# Ranking substitutions in a minibinder against a thioredoxin-like protein

Target, a thioredoxin-like fold domain-containing protein from Desulfovibrionaceae: METLQIIILDPNTNNAQHAATRLRTLLKKKDLSAFVQEVTCYLEISRQGLNGKTPVIAVNGKNFQCKNLSFELLEQFAQWLASNIND

Starting minibinder, 76 residues: VTLKEIKSVLKKIKGNDSAEFIINMVEGAMDPGSAVAFSLKDIASFTLNFVKINKGLDPVKLRELKRLAKELLAES

Predicted complex (target, then binder):
């Protein structure tokens, strides 16, 4: 049994906070145990080599570069996790 | 290869953020210098889920994406 470690990396604090709140809700509805964090510090984002590539959603250390953190993307991402992590 | 074909079909789907996300996944997988790395399994799984969710889109494109994603899984 494994808790998903999810990090949303985006220097726009409002975008990161809204996306994290949305994703927490979506994952809870799918009965996934997840720990969602936000990283908005540009120095930390740059140290990970992601400068210019945000927004990024990292799941268990695997980065998924996003165009934006839209509602539709977050729903699709949560559904994908539910379909693939429990298999 | 199959990644380029998936990208080509997805580029024909305009105004869809999830399609653009998968395009970015494909481009990252094809770029060895990318800091963001995706497995072929990840791309295939995300593409199959995209097809499942977006049933209102062009069924020809969705069927081709499904075929390509399954082909990609066989390669991974």
């Amino acid at each position: 049994m494994e808790t998903l470690q999810i990090i949303i990396l985006d220097p726009n604090t409002n975008n990161a906070q809204h996306a994290a709140t949305r994703l927490r809700t979506l994952l809870k509805k799918k009965d996934l145990s997840a720990f969602v964090q936000e990283v908005t510090c540009y120095l930390e984002i740059s140290r990970q080599g992601l400068n210019g590539k945000t927004p990024v959603i990292a799941v268990n250390g695997k980065n998924f570069q996003c165009k934006n953190l839209s509602f539709e993307l977050l729903e699709q991402f949560a559904q994908w996790l539910a379909s693939n992590i429990n298999d | 290869v199959t990644l380029k074909e998936i990208k080509s079909v997805l580029k024909k789907i305009k105004g869809n953020d999830s399609a653009e996300f998968i395009i970015n996944m494909v481009e990252g997988a094809m770029d060895p210098g990318s800091a963001v790395a995706f497995s072929l399994k990840d791309i295939a799984s995300f593409t199959l889920n995209f097809v499942k969710i977006n049933k209102g889109l062009d069924p020809v494109k969705l069927r081709e994406l499904k075929r390509l994603a399954k082909e990609l899984l066989a390669e991974s």

The site on the target spans a strand, Lys62 to Gln65, and a helix carrying Leu73, Gln76, Phe77 and Trp80. Phe64 on the strand joins the helix's nonpolar side chains in a hydrophobic patch, while nearby loops supply polar residues such as Lys53, Lys67, Asn68 and Ser70.

All structures and outcomes here are computed predictions, so real binding may differ. Each mutant adds one substitution to the baseline, meaning the best design so far. The first baseline is the starting sequence, which cannot be placed on the target with confidence.

## Binder helix 2 and the hydrophobic patch

Ser18Gln, in the binder's second helix, performs about the same as the baseline in silico. Glutamine is longer than serine and still polar, but the binder's placement is uncertain with either one, so there are no reliable contacts to compare. Serine stays.

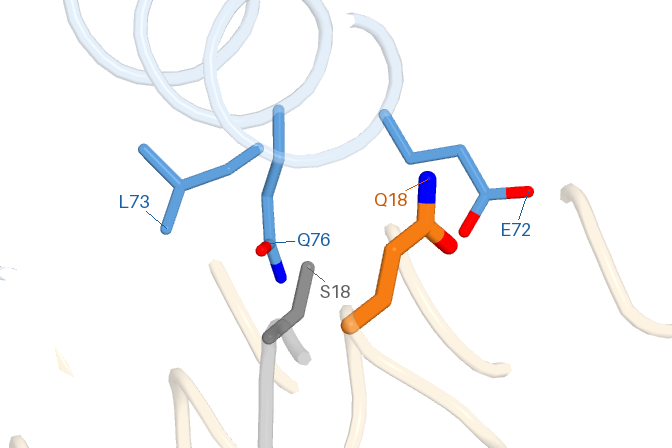
Ser18Gln near target Glu72, Leu73 and Gln76, with the old side chain in gray, the new one in orange and target residues in blue. The close-ups each come from a single predicted structure, whose polar contacts are dashed; the description keeps to bonds found in a majority of the models.

Phe21Leu, a turn further along that helix, outperforms the starting design and becomes the baseline. The complex now has a credible modelled arrangement, with binder Leu21 resting against target Phe64 and Leu73. Both side chains are hydrophobic, so the difference is probably shape: leucine may fit where a larger, rigid ring does not.

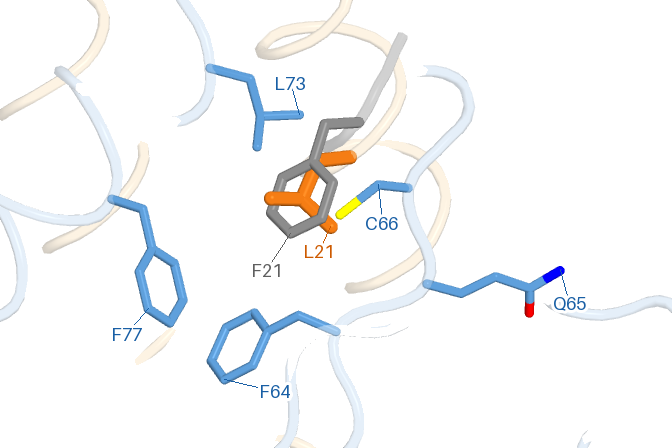
Phe21Leu with target Phe64, Gln65, Cys66, Leu73 and Phe77.

## The two ends of binder helix 3

Asn54Leu, in the loop after the binder's third helix, underperforms and is dropped. The asparagine only grazes target Gln76, and leucine finds no consistent partner. Binder Glu20 gains a contact with target Lys67, without making up the loss. A likely reading is that this polar edge offers a greasy side chain nowhere to bury itself.

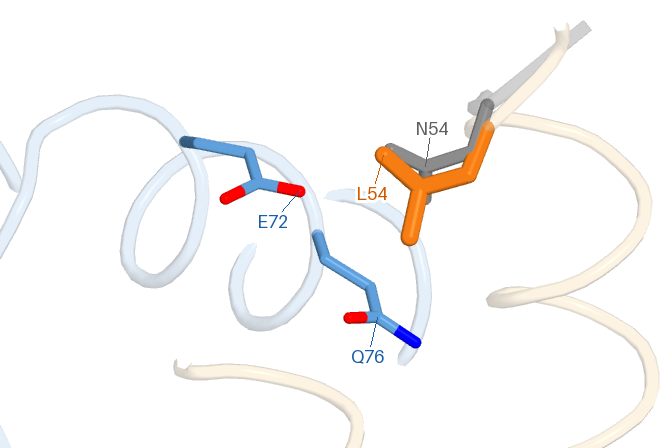
Asn54Leu beside target Glu72 and Gln76.

With Lys41Arg, early in binder helix 3, the mutant is level with the baseline, and lysine is retained. A marginal contact with target Asp87 disappears, and binder Glu20 again meets target Lys67. Arginine preserves a long, positively charged side chain, which may be all this position asks for.

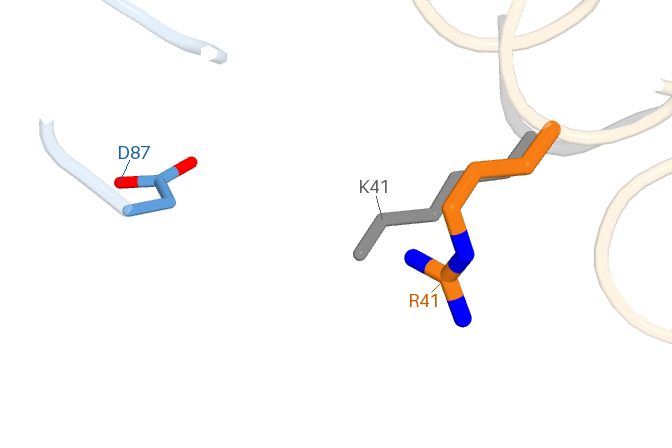
Lys41Arg and target Asp87.

## Along the target helix

Ser18Val, back in binder helix 2, outperforms the baseline in silico and is carried forward with Leu21. Serine hydrogen-bonds to target Gln76, whereas valine lies against both Leu73 and Gln76. The surroundings shift as well: binder Asn54 now hydrogen-bonds to Gln76, while binder Phe46 and Phe50 lose touch with it.

Valine plausibly extends the hydrophobic contact around target Leu73, and losing the hydroxyl may cost little because Gln76 finds another partner. The polar glutamine tried earlier brings no such benefit, though that comparison is made with Phe21 still in place.

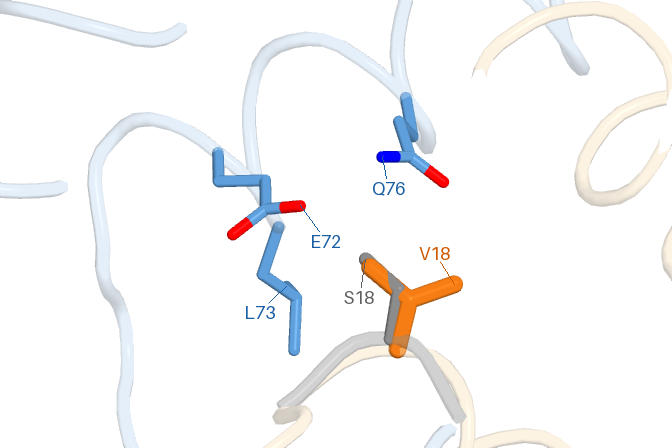
Ser18Val with target Glu72, Leu73 and Gln76.

Phe46Asp, in the middle of binder helix 3, underperforms by a wide margin and is rejected. Phenylalanine sits among three target aromatics, Phe64, Phe77 and Trp80, and with aspartate the binder has no dependable placement. The swap removes a large nonpolar surface and offers the patch a charge that is costly to take out of water. Either effect could account for the result.

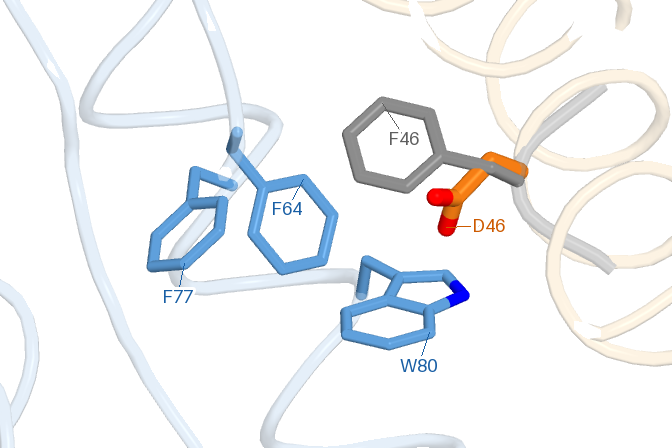
Phe46Asp, with the mutant laid onto the earlier design's pose, shown with target Phe64, Phe77 and Trp80.

Asn54Ser, in the loop beyond that helix, makes no appreciable difference, so asparagine remains. Both side chains hydrogen-bond to target Gln76. Together with the leucine result on an earlier baseline, this suggests that polarity matters more at binder position 54 than exact length.

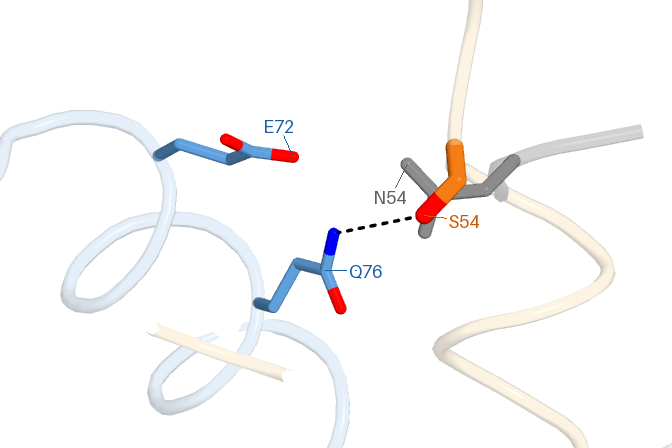
Asn54Ser near target Glu72 and Gln76.

## The target strand

Phe38Gln, in the binder loop leading into helix 3, outperforms the baseline and joins Leu21 and Val18. Phenylalanine lies across target Lys62, Asn63 and Phe64. Glutamine keeps the contacts with Lys62 and Phe64 and forms a hydrogen bond to the backbone of Asn63.

Elsewhere, the backbone of binder Ala35 gains a hydrogen bond to target Asn63, binder Leu21 reaches target Phe77, and binder Glu20 touches target Lys67. Binder Phe46 gives up its contact with target Phe64. An amide can satisfy a strand's exposed backbone groups in a way a phenyl ring cannot, which may help seat this loop and the helices on either side.

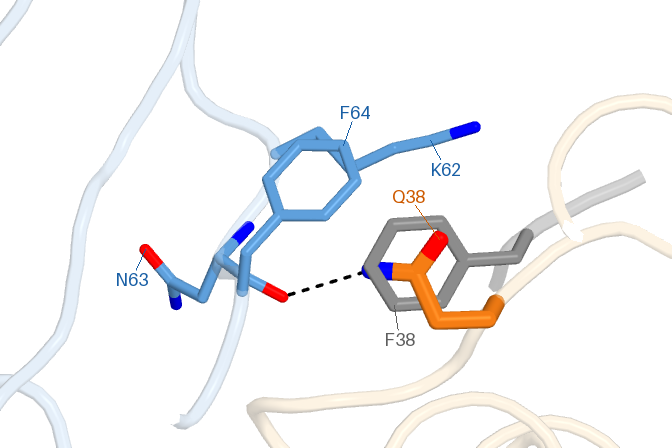
Phe38Gln alongside target Lys62, Asn63 and Phe64.

## Behind the binding face

Leu10Ala, in the binder's first helix, ties with the baseline and is not adopted. Neither residue keeps up a contact with the target. Shrinking a leucine can weaken a small protein's own core, but no such cost shows in this comparison.

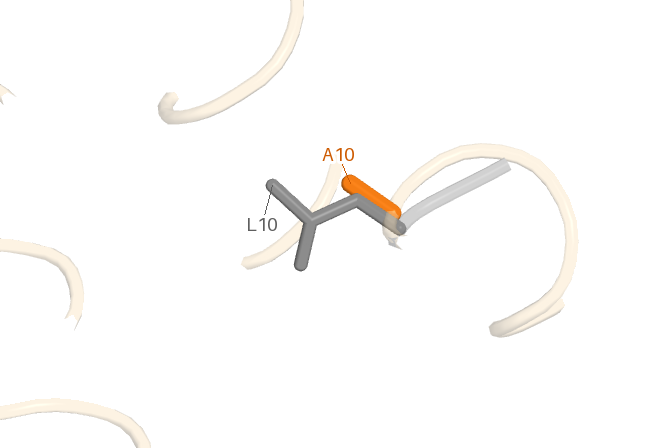
Leu10Ala, with no target residue close enough to draw.

Ile13Phe, in the loop between binder helices 1 and 2, also leaves performance essentially unchanged. The isoleucine does not engage the target, nor does the larger ring, so the extra hydrophobic surface adds no contact. Isoleucine is kept.

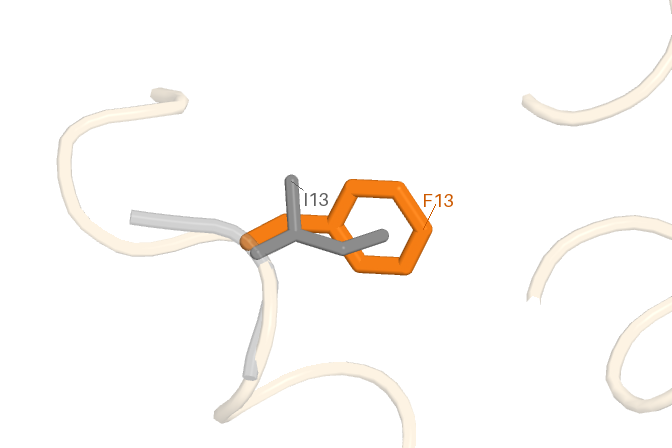
Ile13Phe, too far from the target for any of its residues to appear.

For Asp31Asn, in the loop after binder helix 2, the result is another draw, and aspartate stays. The substitution removes a negative charge while nearly preserving shape. With no lasting target contact on either side of the change, that charge seems to matter little to the modelled interface.

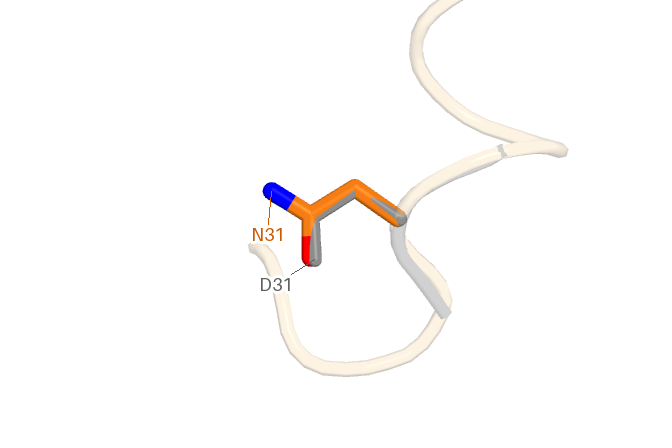
Asp31Asn, with no target residues in drawing range.

## The rim and the outlying positions

Glu20Asp, on binder helix 2, performs on a par with the baseline and is not carried forward. Both acids lie against target Lys67. Aspartate is one methylene shorter, and the long, flexible lysine can presumably accommodate the difference.

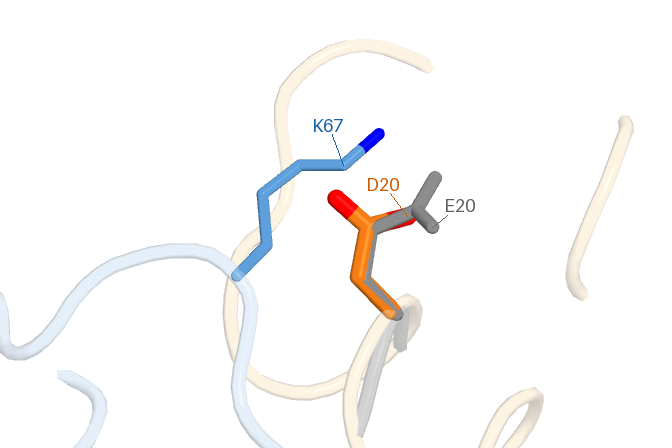
Glu20Asp next to target Lys67.

Ile53Val, at the end of binder helix 3, neither outperforms nor underperforms to any clear degree. Isoleucine touches target Gln76 and Gln79, while the smaller valine reaches only Gln76. The Gln79 contact therefore looks dispensable, although the baseline keeps isoleucine.

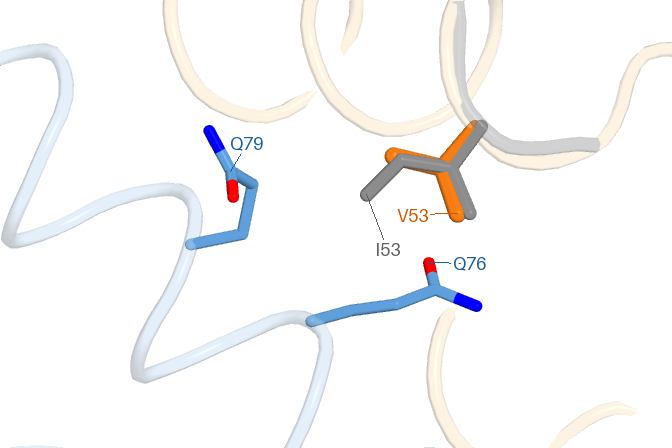
Ile53Val with target Gln76 and Gln79.

Lys41Leu, at the other end of that helix, underperforms severely in silico and is discarded. Lysine has only a glancing contact with target Asp87, yet the leucine mutant cannot be positioned reliably. The contacts do not explain this, since arginine loses the same contact without penalty on an earlier baseline. A charged or polar residue may help the binder hold its local shape, but that is conjecture.

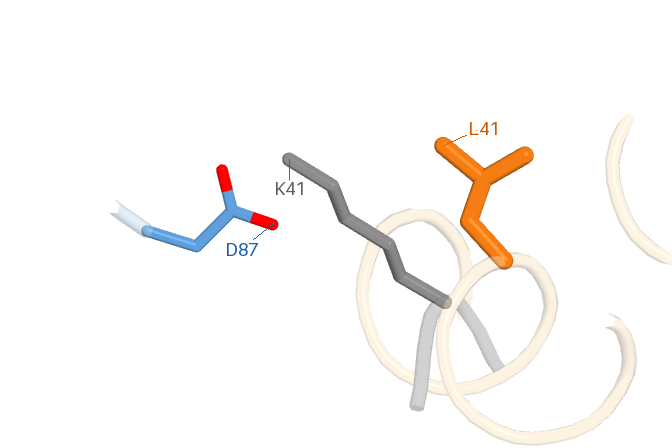
Lys41Leu and target Asp87, with the mutant superimposed on the earlier design's pose.

Val1Ser, at the binder's N-terminus, outperforms the baseline by a large margin and is kept. Neither valine nor serine makes a persistent target contact, so the interface offers no explanation. A small polar residue may suit a chain end better than a hydrophobic one, but that is thin grounds for expecting a similar gain in other designs.

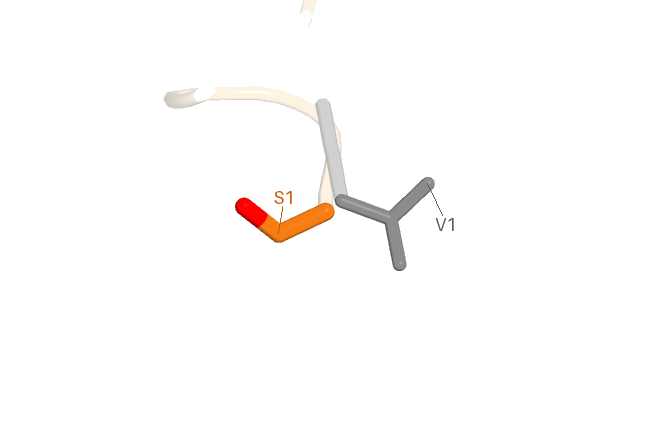
Val1Ser, with no target residue near enough to be shown.

## Around target Gln65 and Lys67

Val36Glu, in the binder loop between helices 2 and 3, underperforms the new baseline, so valine stays. Valine nestles against target Lys53 and Gln65, and glutamate holds on to neither. The losses spread along the loop: binder Ala35 loses its contact with target Gly49 and its backbone hydrogen bond to Asn63, and binder Gln38 separates from target Phe64.

An acid near a lysine looks attractive on paper, but no stable salt bridge appears. Lysine and glutamine also have nonpolar stems, and a compact valine resting on them may be what steadies the loop.

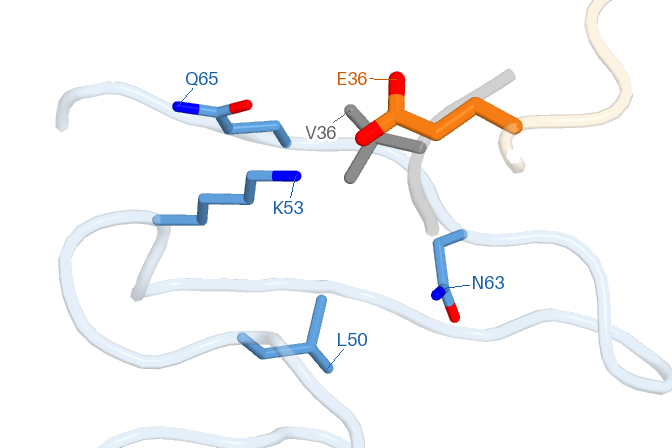
Val36Glu among target Leu50, Lys53, Asn63 and Gln65.

Glu20Asp, now made in the binder that carries Ser1, again matches the baseline. Either acid on helix 2 maintains the contact with target Lys67, which supports the idea that this position tolerates a shorter reach. Glutamate is retained.

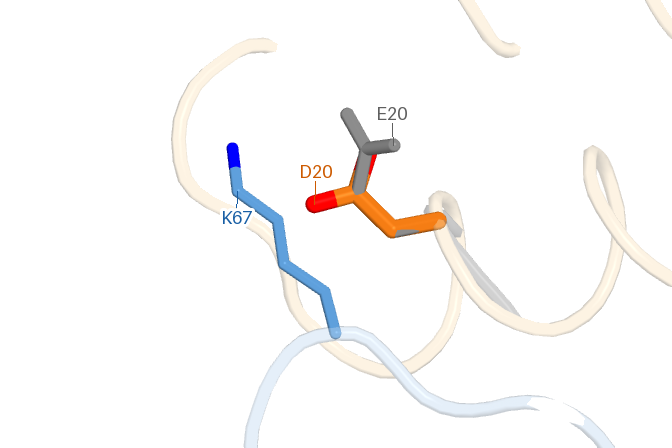
Glu20Asp shown with target Lys67.

## The interface as a whole

The best design combines Phe21Leu, Ser18Val, Phe38Gln and Val1Ser. It far outperforms the starting design in silico, and its interface is predicted with confidence.

Its sequence: STLKEIKSVLKKIKGNDVAELIINMVEGAMDPGSAVAQSLKDIASFTLNFVKINKGLDPVKLRELKRLAKELLAES

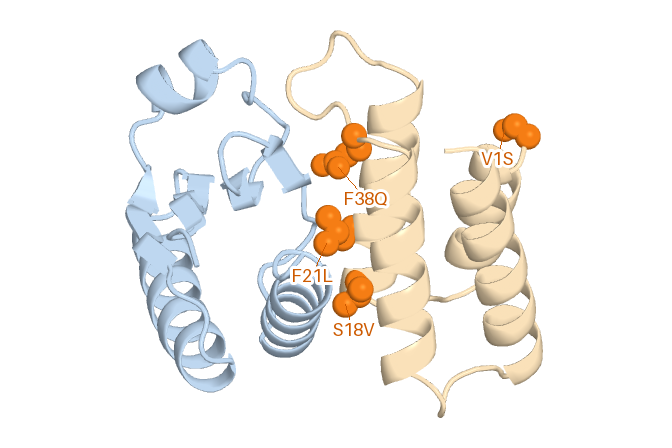
The whole final complex, with the target in pale blue, the binder in pale orange and the side chains that differ from the start as orange spheres.

The predictions favor a well-fitted hydrophobic center. Binder position 21 does better with leucine than phenylalanine against target Phe64, Leu73 and Phe77. Position 18 prefers a compact valine, which meets target Glu72, Leu73 and Gln76. Binder Phe46 covers target Phe77 and Trp80, and binder Met25, which is never varied, adds contact with target Phe64.

Around that center, they favor hydrogen-bonding side chains: glutamine at binder position 38 for the backbone of target Asn63, and asparagine or serine at 54 for target Gln76. The loop along the strand also does better with a small nonpolar residue at 36. Further modelled hydrogen bonds run from binder Asp17 to target Asn68 and Ser70, from binder Asn24 and Asn49 to the backbones of target Gln65 and Gln76 respectively, and from binder Ser45 to target Trp80. Binder Asp42 forms a salt bridge with target Lys62. No mutant tests these five binder residues, so their individual worth is unknown.

Binder positions 10, 13, 20, 31 and 53 tolerate the substitutions tried. For reasons the contacts leave open, the predictions strongly prefer serine to valine at position 1 and lysine to leucine at 41, where arginine also serves. They argue against putting an acid at the nonpolar contact positions 36 and 46, and against putting leucine at the polar edge positions 41 and 54.